Minibinder variants against a DUF6878 domain-containing protein

The target was a DUF6878 domain-containing protein from Gammaproteobacteria.

Target sequence: MFGYSPQGLEALSTNRQRLLDALNAAAITEVTVRYFGGGDEGDVTEVIVQPELCLPQLNTQRLVYCYARGAYREGACHYFLEDKEVLLDDALRDFVFTWVDTHHSGWEINDGGSGVMTINVTLHTFTLAHTEYCMECNDYTYDLSGDGLSIITQSLDAN

Starting minibinder: MRVFEKLIKDDDEYALLAIVRLTPRYRSSNGNPVYSVLIEVYRKRKDEDEFKQIVPFEFRAYGDMDEDNLELDGDILYIEIEDGDFVEIEL

This is the structural model for those sequences.
Amino acid sequence: MFGYSPQGLEALSTNRQRLLDALNAAAITEVTVRYFGGGDEGDVTEVIVQPELCLPQLNTQRLVYCYARGAYREGACHYFLEDKEVLLDDALRDFVFTWVDTHHSGWEINDGGSGVMTINVTLHTFTLAHTEYCMECNDYTYDLSGDGLSIITQSLDAN
Amino acid sequence: MRVFEKLIKDDDEYALLAIVRLTPRYRSSNGNPVYSVLIEVYRKRKDEDEFKQIVPFEFRAYGDMDEDNLELDGDILYIEIEDGDFVEIEL
């Protein structure tokens, strides 16, 4: 169980500032990352930057990114932080999924979901709008009888 | 999703079984997939009637792995998720 830990929160906090610094150094003022997951599918579907001419910098600029790692040994989980130099594009992808996981552990394994992360570099704001899918069922029962009367029964299930 | 099962050991002391589920998350910039990895490990001792989960929860990590990332060395099962987390289970 490595998704959510004190070190995970520390990594998010650290990477928030590292992303802002890297984006600013690349002259990017805003980033939008769209994603989805569920069943056999999952990916980042769109990455938009402002100004648009800076988009190629996501695949040339690097930053030191903080991973929250876990080890299981001696019958317990041990959490630690590991810095690695990564492409800015990879950092953005990992960051959004890591952030979703802190609120919705297992979302992509369950019914799935989708969302959008927006980073405003000028205002230093990160916004995550996540939609978690869930199934809701309404059951209906219809009887057909030979005496000319039909009783329609609707089952009211709690969600 | 990828699922695999590996019977790591099966002798007169015990049988050791791993079940790994890999759910797609995204692809890295070089095209390599990154999965949500769930790992369950089970053991059946000689004097037991059925497999019992020897880690009380699923391991959830992020990365990639296959059957070669599961290695038993003596009494320790080593599990490595690429570029990431690792598990050592003392049997």

All structures and rankings here were computed predictions of the interface, and none was tested by experiment.

Step 1, p.Tyr62Phe in a binder loop, ranked higher than the starting design and was carried forward. The tyrosine had hydrogen-bonded to target Asp101, whereas phenylalanine, lacking the hydroxyl, lay against target Tyr67. The pose shifted, bringing binder Ser29, Pro56 and Phe57 against target Asp89, Tyr72 and Gly70, respectively, while binder Arg25 and Asp83 lost contacts. The new packing may have outweighed those losses.

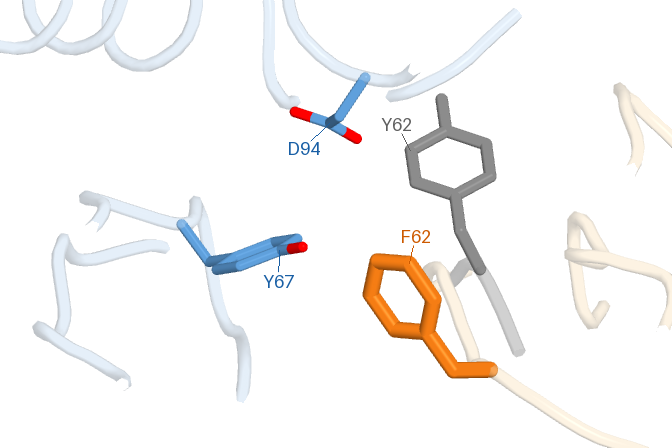
The p.Tyr62Phe mutation near target Tyr67 and Asp94, with the old binder overlaid on the new pose (old side chain gray, new orange, target residues blue). These views use one predicted model apiece and draw its polar contacts as dashes; the text counts only contacts that most of the models share.

Step 2 introduced p.Ser28Leu in binder strand 2, which ranked higher and became part of the best design so far. Serine had only grazed target Asp90 and Arg93, while leucine rested against Asp90. The larger side chain probably filled space beside this helical part of the target.

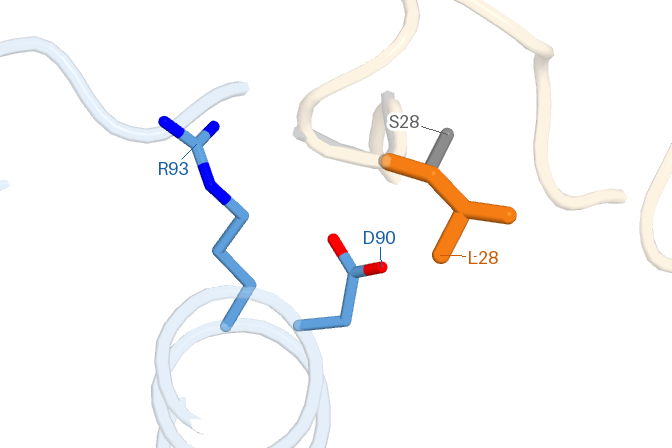
The p.Ser28Leu mutation beside target Asp90 and Arg93.

In step 3, p.Pro56Ile/p.Phe57His in binder strand 4 ranked far lower and was dropped. Isoleucine kept little of the proline's contact with target Tyr72. The phenylalanine had nestled among target Gly70, Ala71, Tyr72, Cys77 and Tyr79, but histidine reached only Ala71 and Cys77, and binder Glu58 lost its backbone hydrogen bond to target Tyr79. The smaller, more polar ring plausibly fitted poorly, although the mutations were not separated.

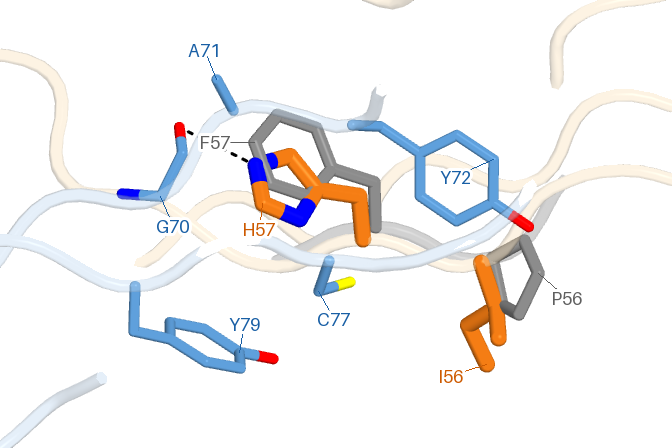
The p.Pro56Ile/p.Phe57His pair with target Gly70, Ala71, Tyr72, Cys77 and Tyr79.

Step 4, p.Pro56Val/p.Arg60Met in the same strand, ranked far lower than the best design so far. Valine still touched target Tyr72 and added a backbone hydrogen bond to it, while methionine gave up the arginine's salt bridge to target Asp94 and contact with target Met1. Neighboring contacts rearranged, with binder Val55 and Phe57 both leaving target Tyr72. That disturbance may explain the drop, but neither mutation could be blamed alone.

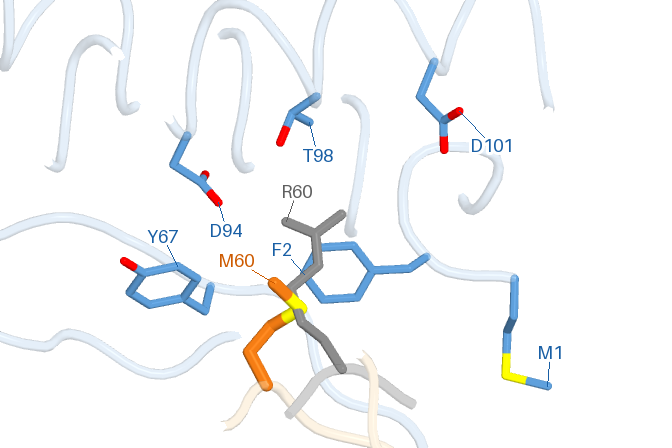
The p.Arg60Met mutation with target Met1, Phe2, Tyr67 and Asp94.

With p.Phe57Met alone, step 5 ranked far lower. The variant could not be placed reliably on the target, so its contacts were unknown. Methionine is hydrophobic but flexible, which suggested that the patch around target Tyr72 needed the broad, rigid face of a phenyl ring.

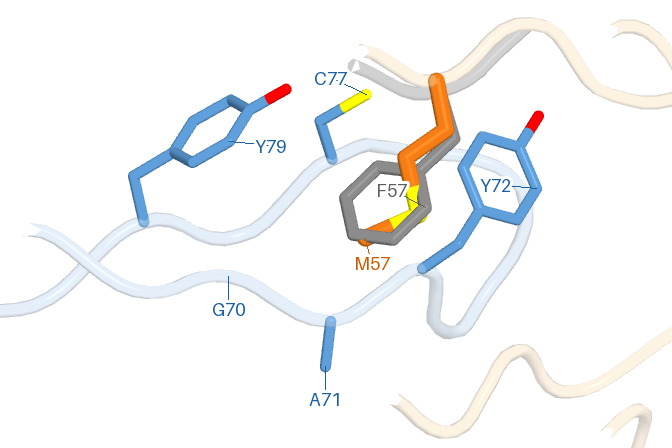
The p.Phe57Met variant overlaid on the earlier pose, beside target Gly70, Ala71, Tyr72, Cys77 and Tyr79.

Step 6 tried p.Phe57Lys, and it too ranked far lower. The binder adopted a different pose, with the lysine forming a salt bridge to target Glu108 and touching target Ile109. That charge pair apparently could not replace the aromatic packing around target Tyr72, and the binder kept Phe57.

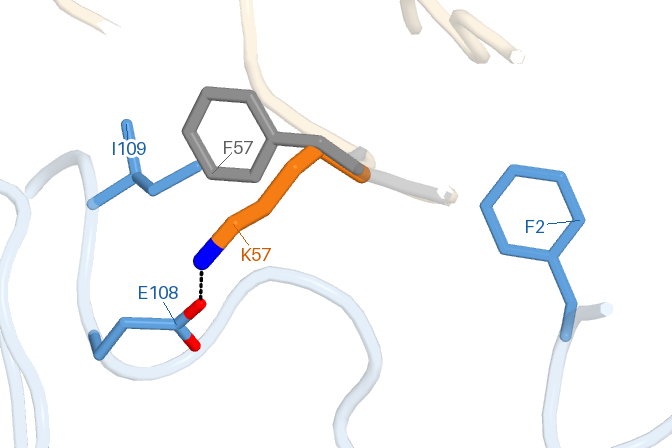
The p.Phe57Lys mutation near target Phe2, Glu108 and Ile109, with the old binder overlaid on the new pose.

Step 7 returned to the binder loop with p.Phe62Trp, which ranked about the same and was not kept. Tryptophan exchanged the contact with target Tyr67 for target Val86, Asp90 and Asp94, while binder Glu58 lost touch with target Phe2. The position seemed to accommodate either hydrophobic ring, with no reward for extra bulk.

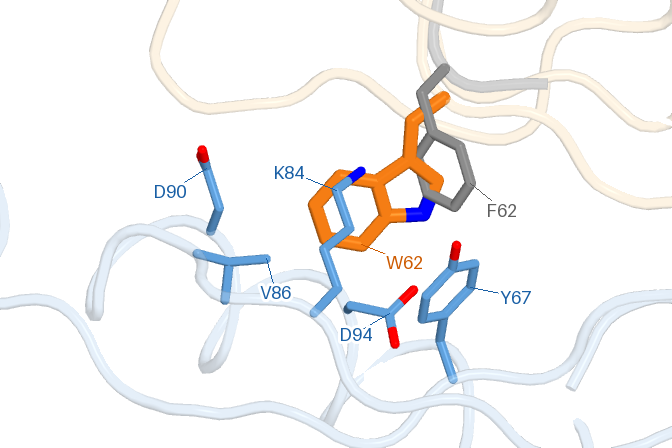
The p.Phe62Trp mutation among target Tyr67, Val86, Asp90 and Asp94.

In step 8, p.Pro24Lys in binder strand 2 left the ranking essentially unchanged and was set aside. Lysine preserved the proline's contact with target Glu41, adding hydrogen bonds to the backbone of target Gly42 and a salt bridge to target Asp43. A positive charge suited this acidic stretch, but losses elsewhere, including the salt bridge from binder Arg27 to target Glu41, may have canceled the benefit.

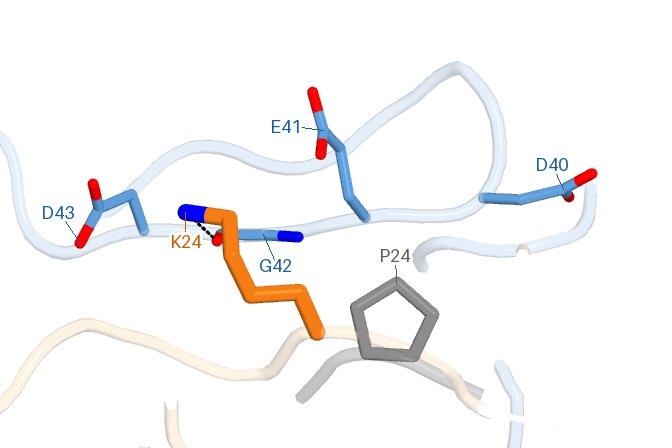
The p.Pro24Lys mutation beside target Asp40, Glu41, Gly42 and Asp43.

Step 9, p.Ser29His/p.Glu88Met in a binder loop and strand 7, ranked about level with the best design so far, which stayed in place. Histidine retained the serine's hydrogen bonds to target Asp90 and contact with target Asp89, and also reached target Leu87. Methionine kept the backbone hydrogen bond to target Tyr72. Preserving the existing bonds probably explained the tolerance.

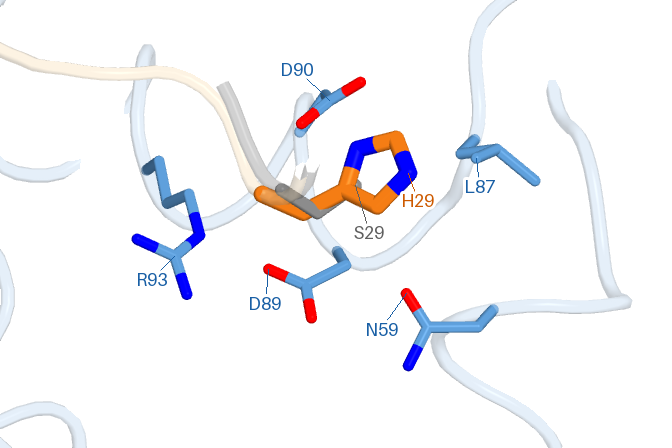
The p.Ser29His mutation near target Leu87, Asp89 and Asp90.

Step 10 shortened a side chain in binder strand 7 through p.Glu90Asp, which made no appreciable difference to the ranking and was not adopted. The backbone bond to target Tyr72 survived, while a hydrogen bond to the backbone of target Glu74 gave way to contact with target Arg73. This looked like an even trade.

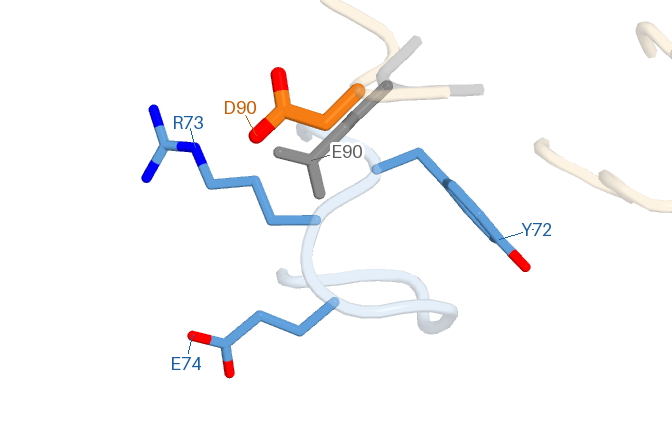
The p.Glu90Asp mutation alongside target Tyr72, Arg73 and Glu74.

In step 11, p.Asp85Trp in binder strand 7 ranked lower and was discarded. Aspartate had formed a salt bridge with target Arg69, whereas tryptophan leaned on target Tyr67, Arg69 and Lys84. Binder Arg27 also lost its salt bridge to target Glu41. Complementary charge appeared to serve this basic patch better than added bulk.

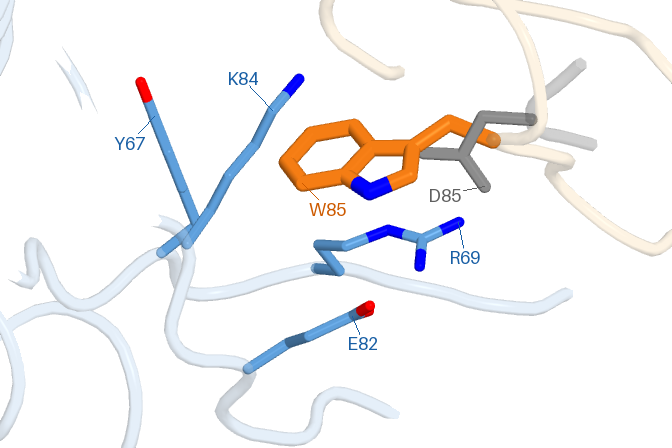
The p.Asp85Trp mutation with target Tyr67, Arg69, Glu82 and Lys84.

Step 12 placed p.Tyr26Glu in binder strand 2, and the design ranked far lower. The tyrosine had lain across target Arg93, Asp94 and Phe97 and hydrogen-bonded to Asp94. No dependable pose emerged for the variant. Glutamate presumably both removed the ring packing and brought a negative charge toward an acidic helix, and the tyrosine stayed.

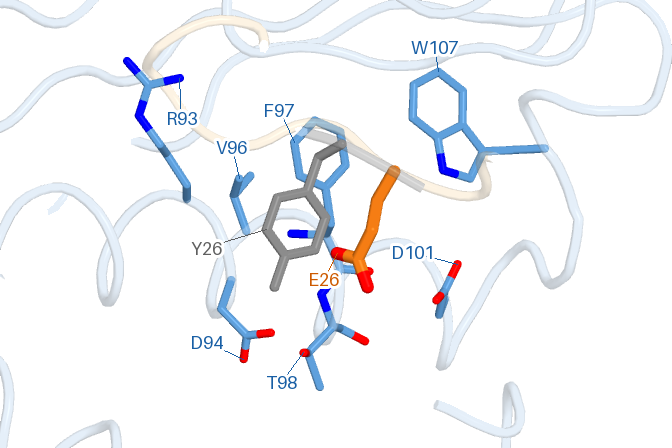
The p.Tyr26Glu variant overlaid on the earlier pose, near target Arg93, Asp94 and Phe97.

Step 13, p.Arg60Gln/p.Glu88Ile in binder strands 4 and 7, ranked higher and became the best design so far. Glutamine settled against target Phe2, replacing the arginine's contacts with target Met1 and Asp94. Isoleucine kept the backbone bond to target Tyr72 and added packing against target Arg73. Binder Glu90 gained a salt bridge to that arginine but lost its bond to target Glu74, and binder Arg25 lost its salt bridge to target Glu108. Closer engagement of target Arg73 may have helped, although neither mutation was tested alone.

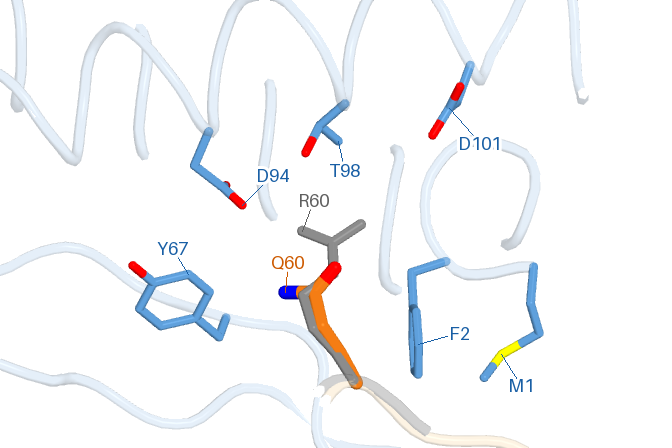
The p.Arg60Gln mutation with target Met1, Phe2, Tyr67 and Asp94.

In step 14, p.Val55Phe in binder strand 4 ranked far lower and was rejected. Both side chains touched target Tyr72, but in the variant binder Pro56 lost its contact there and binder Glu58 lost its backbone bond to target Tyr79. Binder Asp85 also came close to the like-charged target Glu82. The larger ring probably pushed its neighbors out of position.

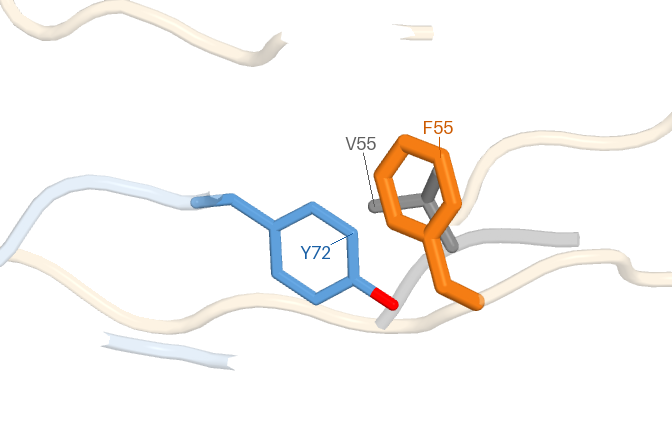
The p.Val55Phe mutation beside target Tyr72, with the old binder overlaid on the new pose.

Step 15, p.Glu58Arg/p.Ile88Glu in binder strands 4 and 7, ranked far lower and was not retained. Arginine touched target Phe2 but lacked the glutamate's contact with target Met1 and backbone bond to target Tyr79. The restored binder Glu88 formed a salt bridge with target Arg73, while binder Glu90 lost its own, and contacts along binder strand 2 rearranged. Either mutation, or both, could have caused the decline.

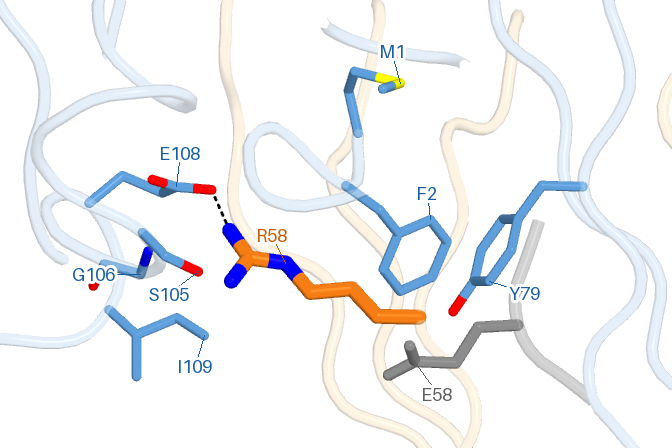
The p.Glu58Arg mutation near target Met1, Phe2 and Tyr79.

The best design overall came from step 13 and carried p.Ser28Leu/p.Arg60Gln/p.Tyr62Phe/p.Glu88Ile. It ranked far higher than the start, and its interface was predicted with confidence.

Final sequence: MRVFEKLIKDDDEYALLAIVRLTPRYRLSNGNPVYSVLIEVYRKRKDEDEFKQIVPFEFQAFGDMDEDNLELDGDILYIEIEDGDFVIIEL

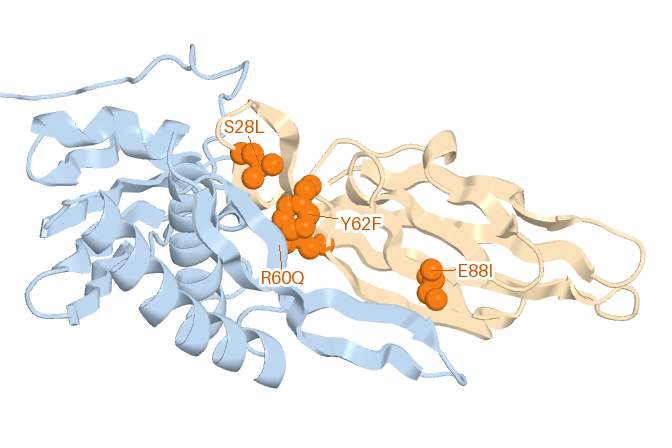
The final complex, with the target pale blue, the binder pale orange and side chains differing from the start as orange spheres.

The predictions favored a binder anchored by aromatic side chains: Phe57 among target Gly70 to Tyr72, Cys77 and Tyr79, and Tyr26 on the target helix bearing Arg93, Asp94 and Phe97. Around these, they favored compact binder Val55 and Pro56 against target Tyr72, and backbone hydrogen bonds to that residue from binder positions 88 and 90. They also preferred leucine at binder position 28, phenylalanine or tryptophan at 62, Gln60 together with Ile88, and an acidic residue at 85 facing target Arg69.

Binder positions 24, 29 and 90 tolerated the substitutions tried. The predictions argued against replacing either aromatic anchor, adding bulk at binder position 55 or 85, or disturbing the backbone bond from binder Glu58 to target Tyr79. A new salt bridge did not by itself improve predicted binding when established contacts were lost along the way.